Single replacements in a minibinder against a Leucobacter Fe-S oxidoreductase

The target was an Fe-S oxidoreductase from Leucobacter, possibly just one domain of it, with this sequence: MQLGTRWRVGQPPHASVPGALLPLIAAAERQHPEASAWTLTWLEGRPRCALDDLLLVTLDGTESLRASADAPDEDDDDWLS

The site covered a surface of beta strands, the neighbouring loops and an aspartate-rich tail. The starting design was a helical minibinder of 86 residues: SNFYYENMSLEDLYYQFKWILRGYGKLHGMPYKKYIKMAKKAVKKGDLKTLEILRIFFAKLAKKTGSKDVRNLADIVEVLIEKLRQ

Computed backbone of the complex, before any changes:
């Protein structure tokens, strides 16, 4: 069963993260020392690792999220803010 | 399934919910952001009735489509309801 997870920048990625993504994750952390957390989600059997709201890492490569036409909401606050 | 999400913080549940929905872009004809706004508003207000409507909607959609990812959305909302009852 493919379930998402979260981990902090600097921690080893969760064991379920496909090995092919690990170099991209390491490179993204070097590019963004300000970043704090990764979110792994699975969609249609495909892994997606988001670094905060900055980058999305997939098997197809790395996509910047800040310039996206359907960019995320202006705040990153969760349900409690 | 629910045991897994029950051990997540509210913050972790939010990012799981958000990123599954964003991966679709639109789901059942609605932009993903509308689902996120509806759920955020309901959680902030403790509006369990709206969350139950949303849970049932995702559960029915998951059954109709066979989508495991939409089932995960329903499971996350179910856990949100349980946490708010506590």
């Amino acid at each position: 069963m493919q379930l998402g997870t979260r981990w902090r920048v600097g921690q080893p990625p969760h064991a379920s993260v496909p090995g092919a993504l690990l170099p991209l994750i390491a490179a993204a952390e070097r590019q963004h020392p300000e970043a704090s957390a990764w979110t792994l989600t699975w969609l249609e059997g495909r892994p997606r690792c988001a670094l905060d709201d900055l980058l999305l890492v997939t098997l197809d490569g790395t996509e910047s999220l800040r310039a996206s036409a359907d960019a995320p909401d202006e705040d990153d606050d969760d349900w409690l803010s | 399934s629910n045991f897994y999400y029950e051990n997540m913080s509210l913050e972790d549940l939010y990012y799981q919910f958000k990123w599954i929905l964003r991966g679709y872009g639109k789901l059942h004809g609605m932009p993903y952001k509308k689902y996120i706004k509806m759920a955020k508003k309901a959680v902030k207000k403790g509006d369990l009735k709206t969350l139950e409507i949303l849970r049932i909607f995702f559960a029915k959609l998951a059954k109709k489509t066979g989508s495991k990812d939409v089932r995960n959305l329903a499971d996350i909302v179910e856990v949100l309801i349980e946490k708010l009852r506590q």

Nothing was measured in a laboratory; all structures and effects on binding were computed.

The binder's second helix lay across target strand residues R6, T39, T41, L43 and A50. Its second and third helices met W79 in the target's tail, while its fifth reached target L43 and E44. Each candidate carried one replacement and was compared with the parent sequence, meaning the best design up to that point.

1. The first candidate had Y to H at position 24, in the second helix, where tyrosine rested against target L43 and hydrogen-bonded to E44. It ranked about the same as the parent sequence and was not kept. Histidine preserved the packing but not the hydrogen bond, suggesting that this bond contributed little.

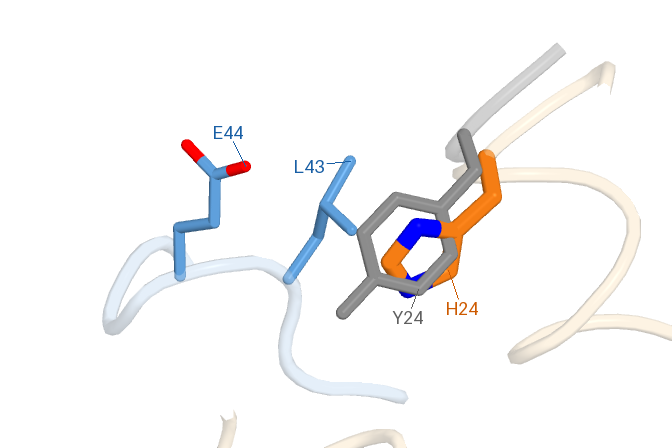
Y to H at position 24, with the old side chain in gray, the new one in orange, and target L43 and E44 in blue. Each close-up shows one of several predicted models, with close polar atoms joined by dashes; the description keeps to bonds found in a majority of the models.

2. Near the start of that helix, D to Q at position 12 replaced an aspartate that packed against target R6 and formed a salt bridge with it. The candidate ranked lower and was dropped. Glutamine found no lasting contact, and binder Q16 lost its hydrogen bond to the backbone of target T5. A neutral amide was probably a poor substitute for a negative charge beside the arginine.

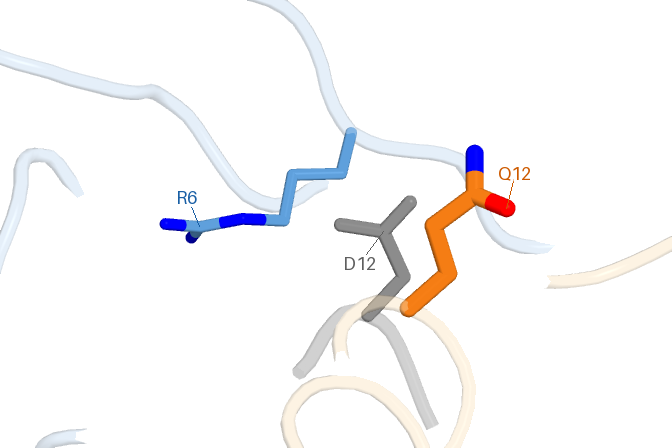
D to Q at position 12, shown with target R6.

3. E to R at position 11 reversed the charge of a residue that made a salt bridge with target R6 but also sat near the acidic D78. The result was a poorer predicted binder, so glutamate stayed. Arginine hydrogen-bonded to the backbone of target D77 and touched target L80, while binder L10 lost its hold on target W79. The new positive charge lay close to target R6, and repulsion there may have outweighed the gains.

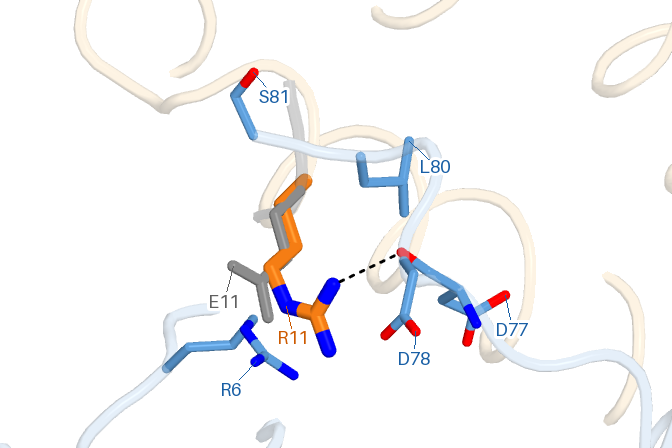
E to R at position 11, with target R6, D77, D78, L80 and S81.

4. In the fifth helix, N to D at position 72 altered a residue that only grazed target Q2 and L3. The ranking hardly moved, and the parent sequence stood. Aspartate made no steady contact, as might be expected of a position at the rim of the interface.

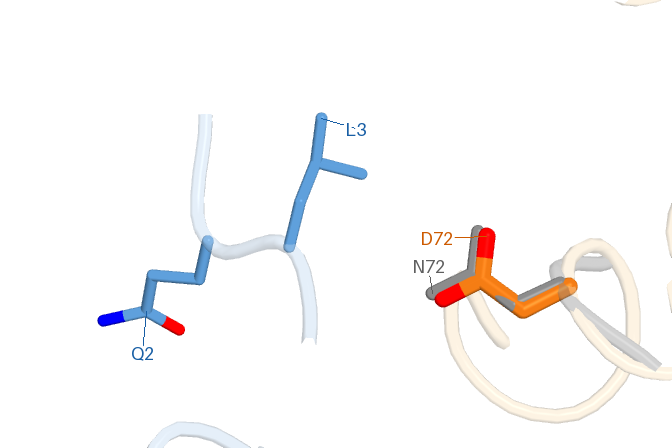
N to D at position 72, with target Q2 and L3.

5. G to S at position 23 added a small side chain in the second helix, where glycine lightly brushed target L43 and R48. This candidate ranked far worse and was discarded. It could not be placed reliably on the target, so there were no contacts to explain the fall. One possibility is that the helix passed too close to the strands to leave room even for serine.

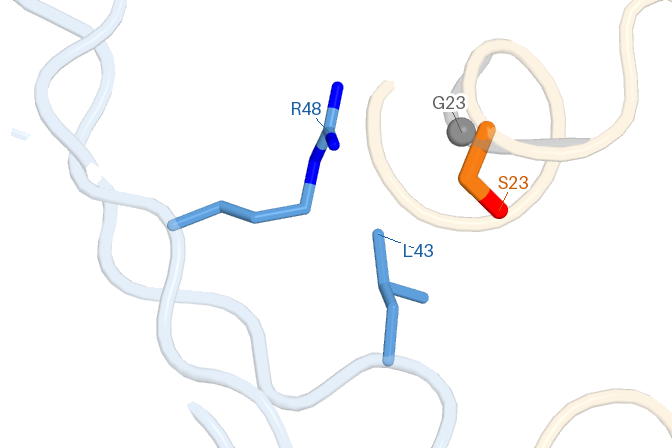
G to S at position 23, with target L43 and R48.

6. Y to D at position 14 replaced a second-helix ring that lay against target D77, D78 and W79. The candidate was a far poorer predicted binder and was set aside. Its binding pose was uncertain, but a negative charge facing the acidic tail would plausibly have been repelled.

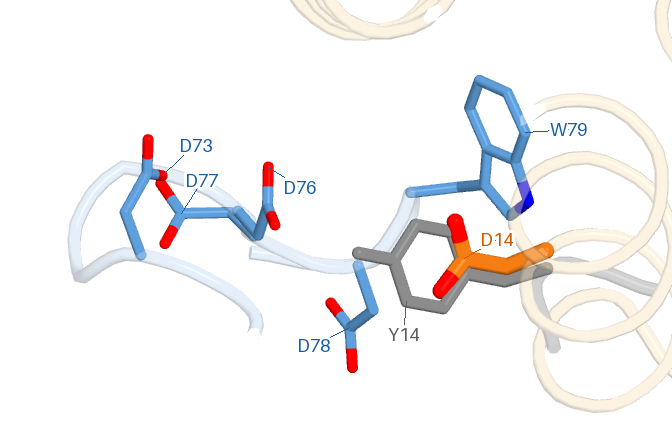
Y to D at position 14, with target D73, D76, D77, D78 and W79.

7. Q to N at position 16 shortened a second-helix side chain that touched target G4 and hydrogen-bonded to the backbone of T5 and L40. It ranked worse, leaving the parent sequence unchanged. Asparagine still touched target G4 but made neither bond, and binder Y24 lost its bond to target E44. The shorter side chain apparently engaged too little of this patch.

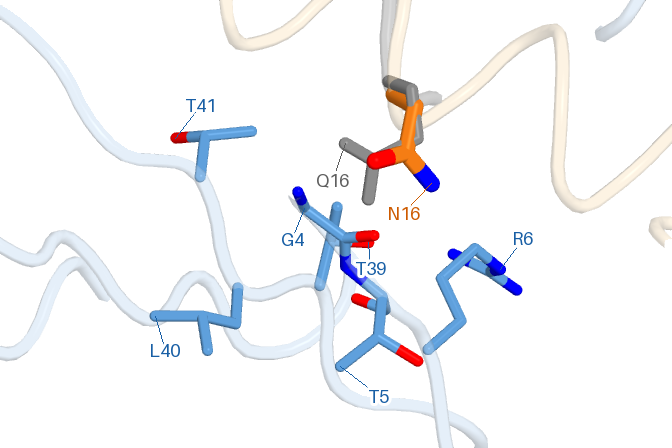
Q to N at position 16, with target residues including G4, T5 and L40.

8. In the third helix, K to E at position 33 replaced a lysine that hydrogen-bonded to the backbone of target A71. The candidate ranked about level with the parent sequence and was not adopted. Glutamate had no stable partner, while binder W19 gained contact with target L56 and binder K40 with target D77. Either the lost bond mattered little or these gains offset it.

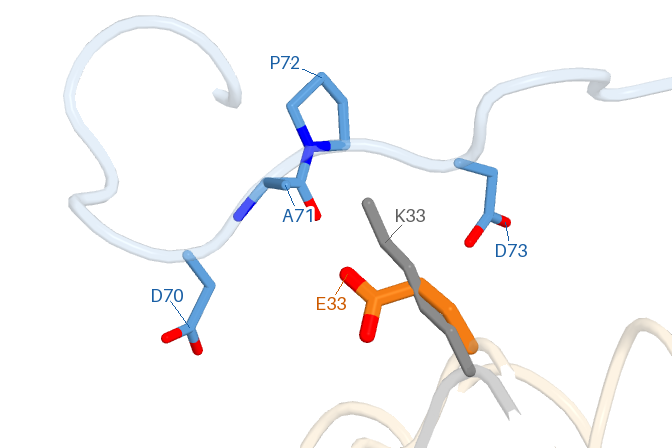
K to E at position 33, with target D70, A71, P72 and D73.

9. Back in the second helix, Y to K at position 15 exchanged a ring that packed against target R6 for a flexible, positive side chain. The candidate ranked far lower, and tyrosine was retained. No dependable model of the complex emerged. Aromatic rings pair well with arginine, so losing the ring was a likely cause, perhaps compounded by charge repulsion.

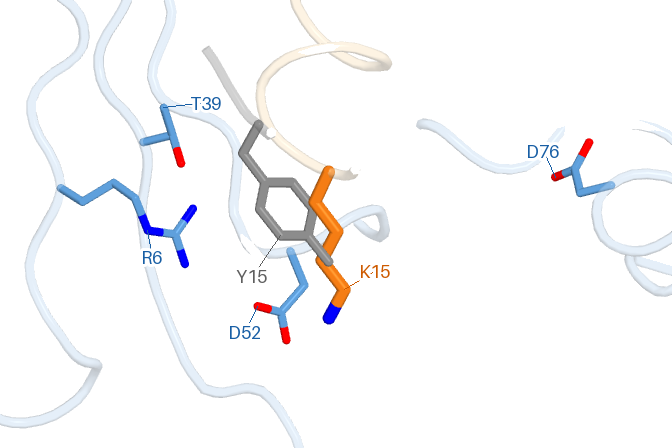
Y to K at position 15, with target R6, T39, D52 and D76.

10. Y to N at position 14 revisited the tyrosine lying on target D77, D78 and W79. Predicted binding was essentially unchanged, and the replacement was not kept. Asparagine packed against target D78 and W79 and hydrogen-bonded to the latter, although binder K18 lost its salt bridge to target D76. Because asparagine and aspartate are similar in size, the comparison with candidate 6 pointed to negative charge, more than loss of the ring, as the earlier problem.

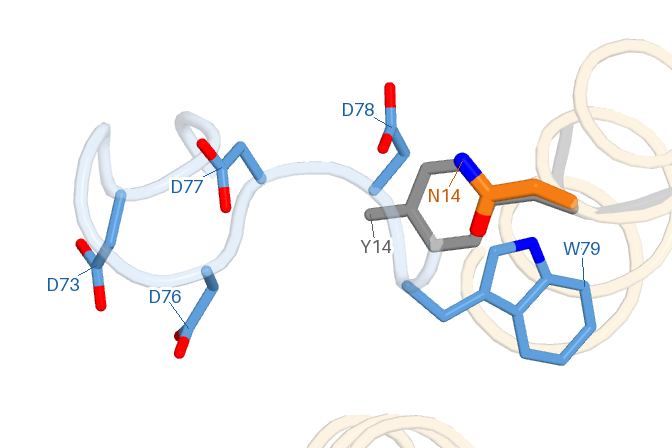
Y to N at position 14, with target D73, D76, D77, D78 and W79.

11. K to R at position 44, in the third helix, changed a lysine that touched target W79 and S81 and hydrogen-bonded to the S81 backbone. The two designs ranked much alike, so lysine remained. Arginine bonded to the backbone of target W79 instead, apparently an even trade.

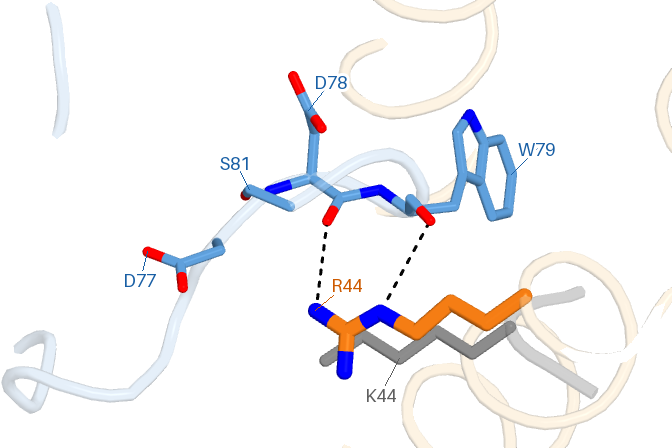
K to R at position 44, with target D77, D78, W79 and S81.

12. E to S at position 11 removed the charge that paired with target R6 and lay near D78. This candidate ranked about the same and was not carried forward. Serine only skimmed target D77 and D78. The salt bridge therefore seemed dispensable, perhaps because repulsion from D78 disappeared with it, and its loss alone was unlikely to explain candidate 3.

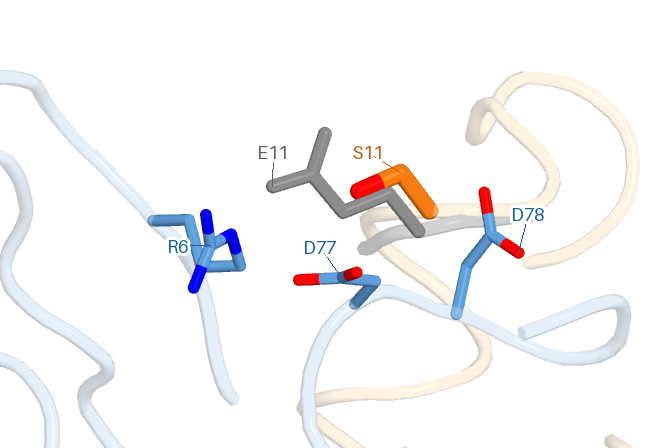
E to S at position 11, with target R6, D77 and D78.

13. Midway along the second helix, K to D at position 18 reversed a charge that formed salt bridges with target D53 and D76. A far poorer predicted binder resulted, and the parent sequence stood. The candidate had no trustworthy pose, but turning attraction into repulsion among these aspartates was a likely explanation.

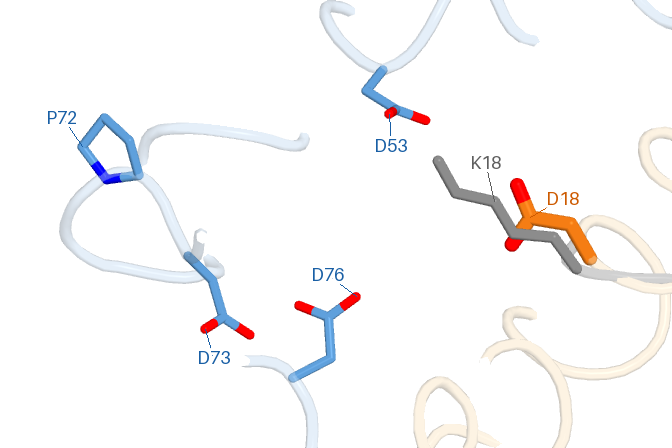
K to D at position 18, with target D53, P72, D73 and D76.

14. W to F at position 19 put a smaller aromatic group where tryptophan reached from the second helix to target T39, T41, A50 and L65. The candidate ranked higher and became the parent sequence. Phenylalanine kept those contacts except T41, and binder R22 now leaned on target L65, while binder K18 lost its bridge to target D76. The smaller ring may have fitted more comfortably among the methyl groups of this surface, though the contacts did not establish that.

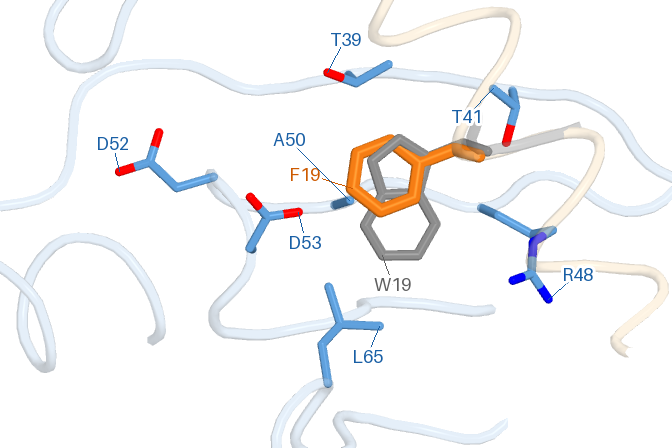
W to F at position 19, with target residues including T39, T41, A50 and L65.

15. With F19 in place, Y to G at position 15 removed a side chain that now rested on target R6 and T39. This candidate ranked far worse and was dropped. Its placement on the target was unreliable. Glycine can destabilize a helix, but since lysine had also fared badly here, the simplest shared explanation was loss of the tyrosine's packing.

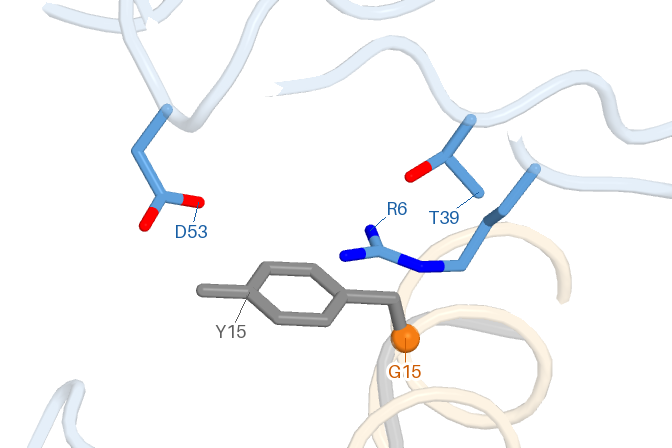
Y to G at position 15, with the variant overlaid on the earlier design's pose beside target R6, T39 and D53.

16. L to K at position 13 introduced a charge at a second-helix residue in only marginal contact with target W79. It ranked lower, so leucine stayed. Lysine made no persistent contact. Binder Y14 shifted from target D77 to D76 and binder K18 regained its bridge to D76, while hydrogen bonds from binder Y4 to target G4 and binder L10 to target W79 vanished. Leucine may have helped indirectly, by supporting the binder's fold.

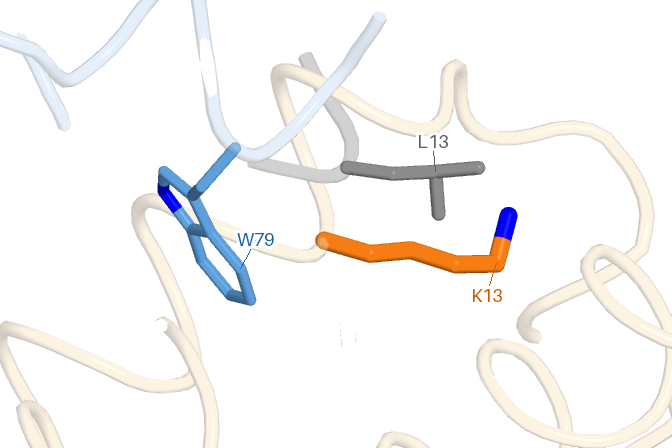
L to K at position 13, shown with target W79.

17. Toward the end of the second helix, L to T at position 27 replaced a leucine with no regular target contact. The candidate was a better predicted binder and became the parent sequence, carrying F19 and T27. Threonine only brushed target L43 and E44. Binder E11 gained packing on target W79, and binder R22 formed a salt bridge with target D70 while nearing the positive R48, but binder L10, Y14 and Y15 lost contacts. These mixed changes did not clearly explain the gain.

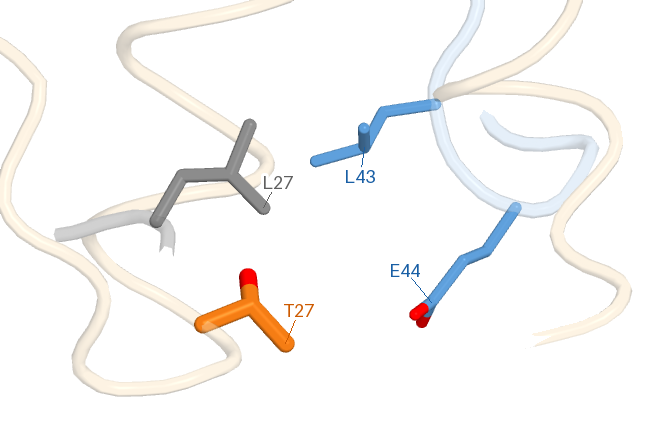
L to T at position 27, with the old binder overlaid on the new pose beside target L43 and E44.

18. Q to I at position 16 put a branched, nonpolar side chain in place of the glutamine that touched target G4 and bonded to the backbone of T5 and L40. The candidate ranked better and was kept. Isoleucine gave up those hydrogen bonds but packed against target G4, T5 and R6. Salt bridges from binder R22 to target D70 and binder K44 to target D78 were also lost. Broader packing, with no polar group to strip of water, probably more than compensated, whereas asparagine had lost the same hydrogen bonds without adding packing.

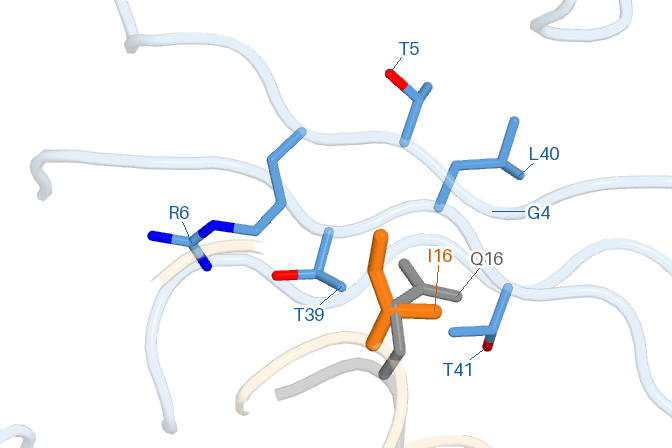
Q to I at position 16, with target G4, T5, R6, T39, L40 and T41.

This last candidate was the best overall and ranked far higher than the starting design. It combined W to F at position 19, L to T at position 27 and Q to I at position 16, and its interface was predicted with confidence. Its sequence was: SNFYYENMSLEDLYYIFKFILRGYGKTHGMPYKKYIKMAKKAVKKGDLKTLEILRIFFAKLAKKTGSKDVRNLADIVEVLIEKLRQ

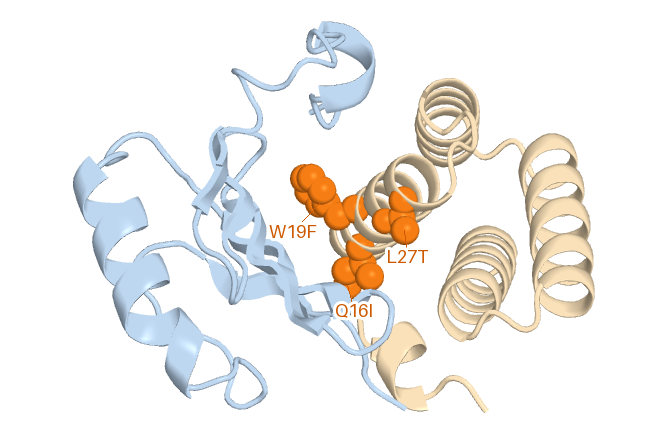
The whole final complex, with the target in pale blue, the binder in pale orange and the side chains that differ from the start as orange spheres.

The predictions favored an interface carried by the binder's second helix. Around target R6, they preferred a negative charge at binder position 12 and tyrosine at 15, with isoleucine at 16 covering target G4 through R6. Further along, they favored lysine at 18 opposite target D53, phenylalanine over tryptophan at 19 against target T39, A50 and L65, and glycine at 23. Leucine at 13 and threonine at 27 were preferred despite little direct contact. Target W79 stayed covered by binder residues including Y14, K40 and V43, although position 14 also accepted a neutral amide.

The replacements tried at binder positions 24, 33, 44 and 72 made little difference, as did serine at 11. The changes to avoid, by these predictions, were a positive charge at 11 or 15 near target R6, a negative charge at 14 or 18 near the target's aspartates, lysine at 13, loss of the ring at 15, a shorter amide at 16, and even a small side chain such as serine at 23.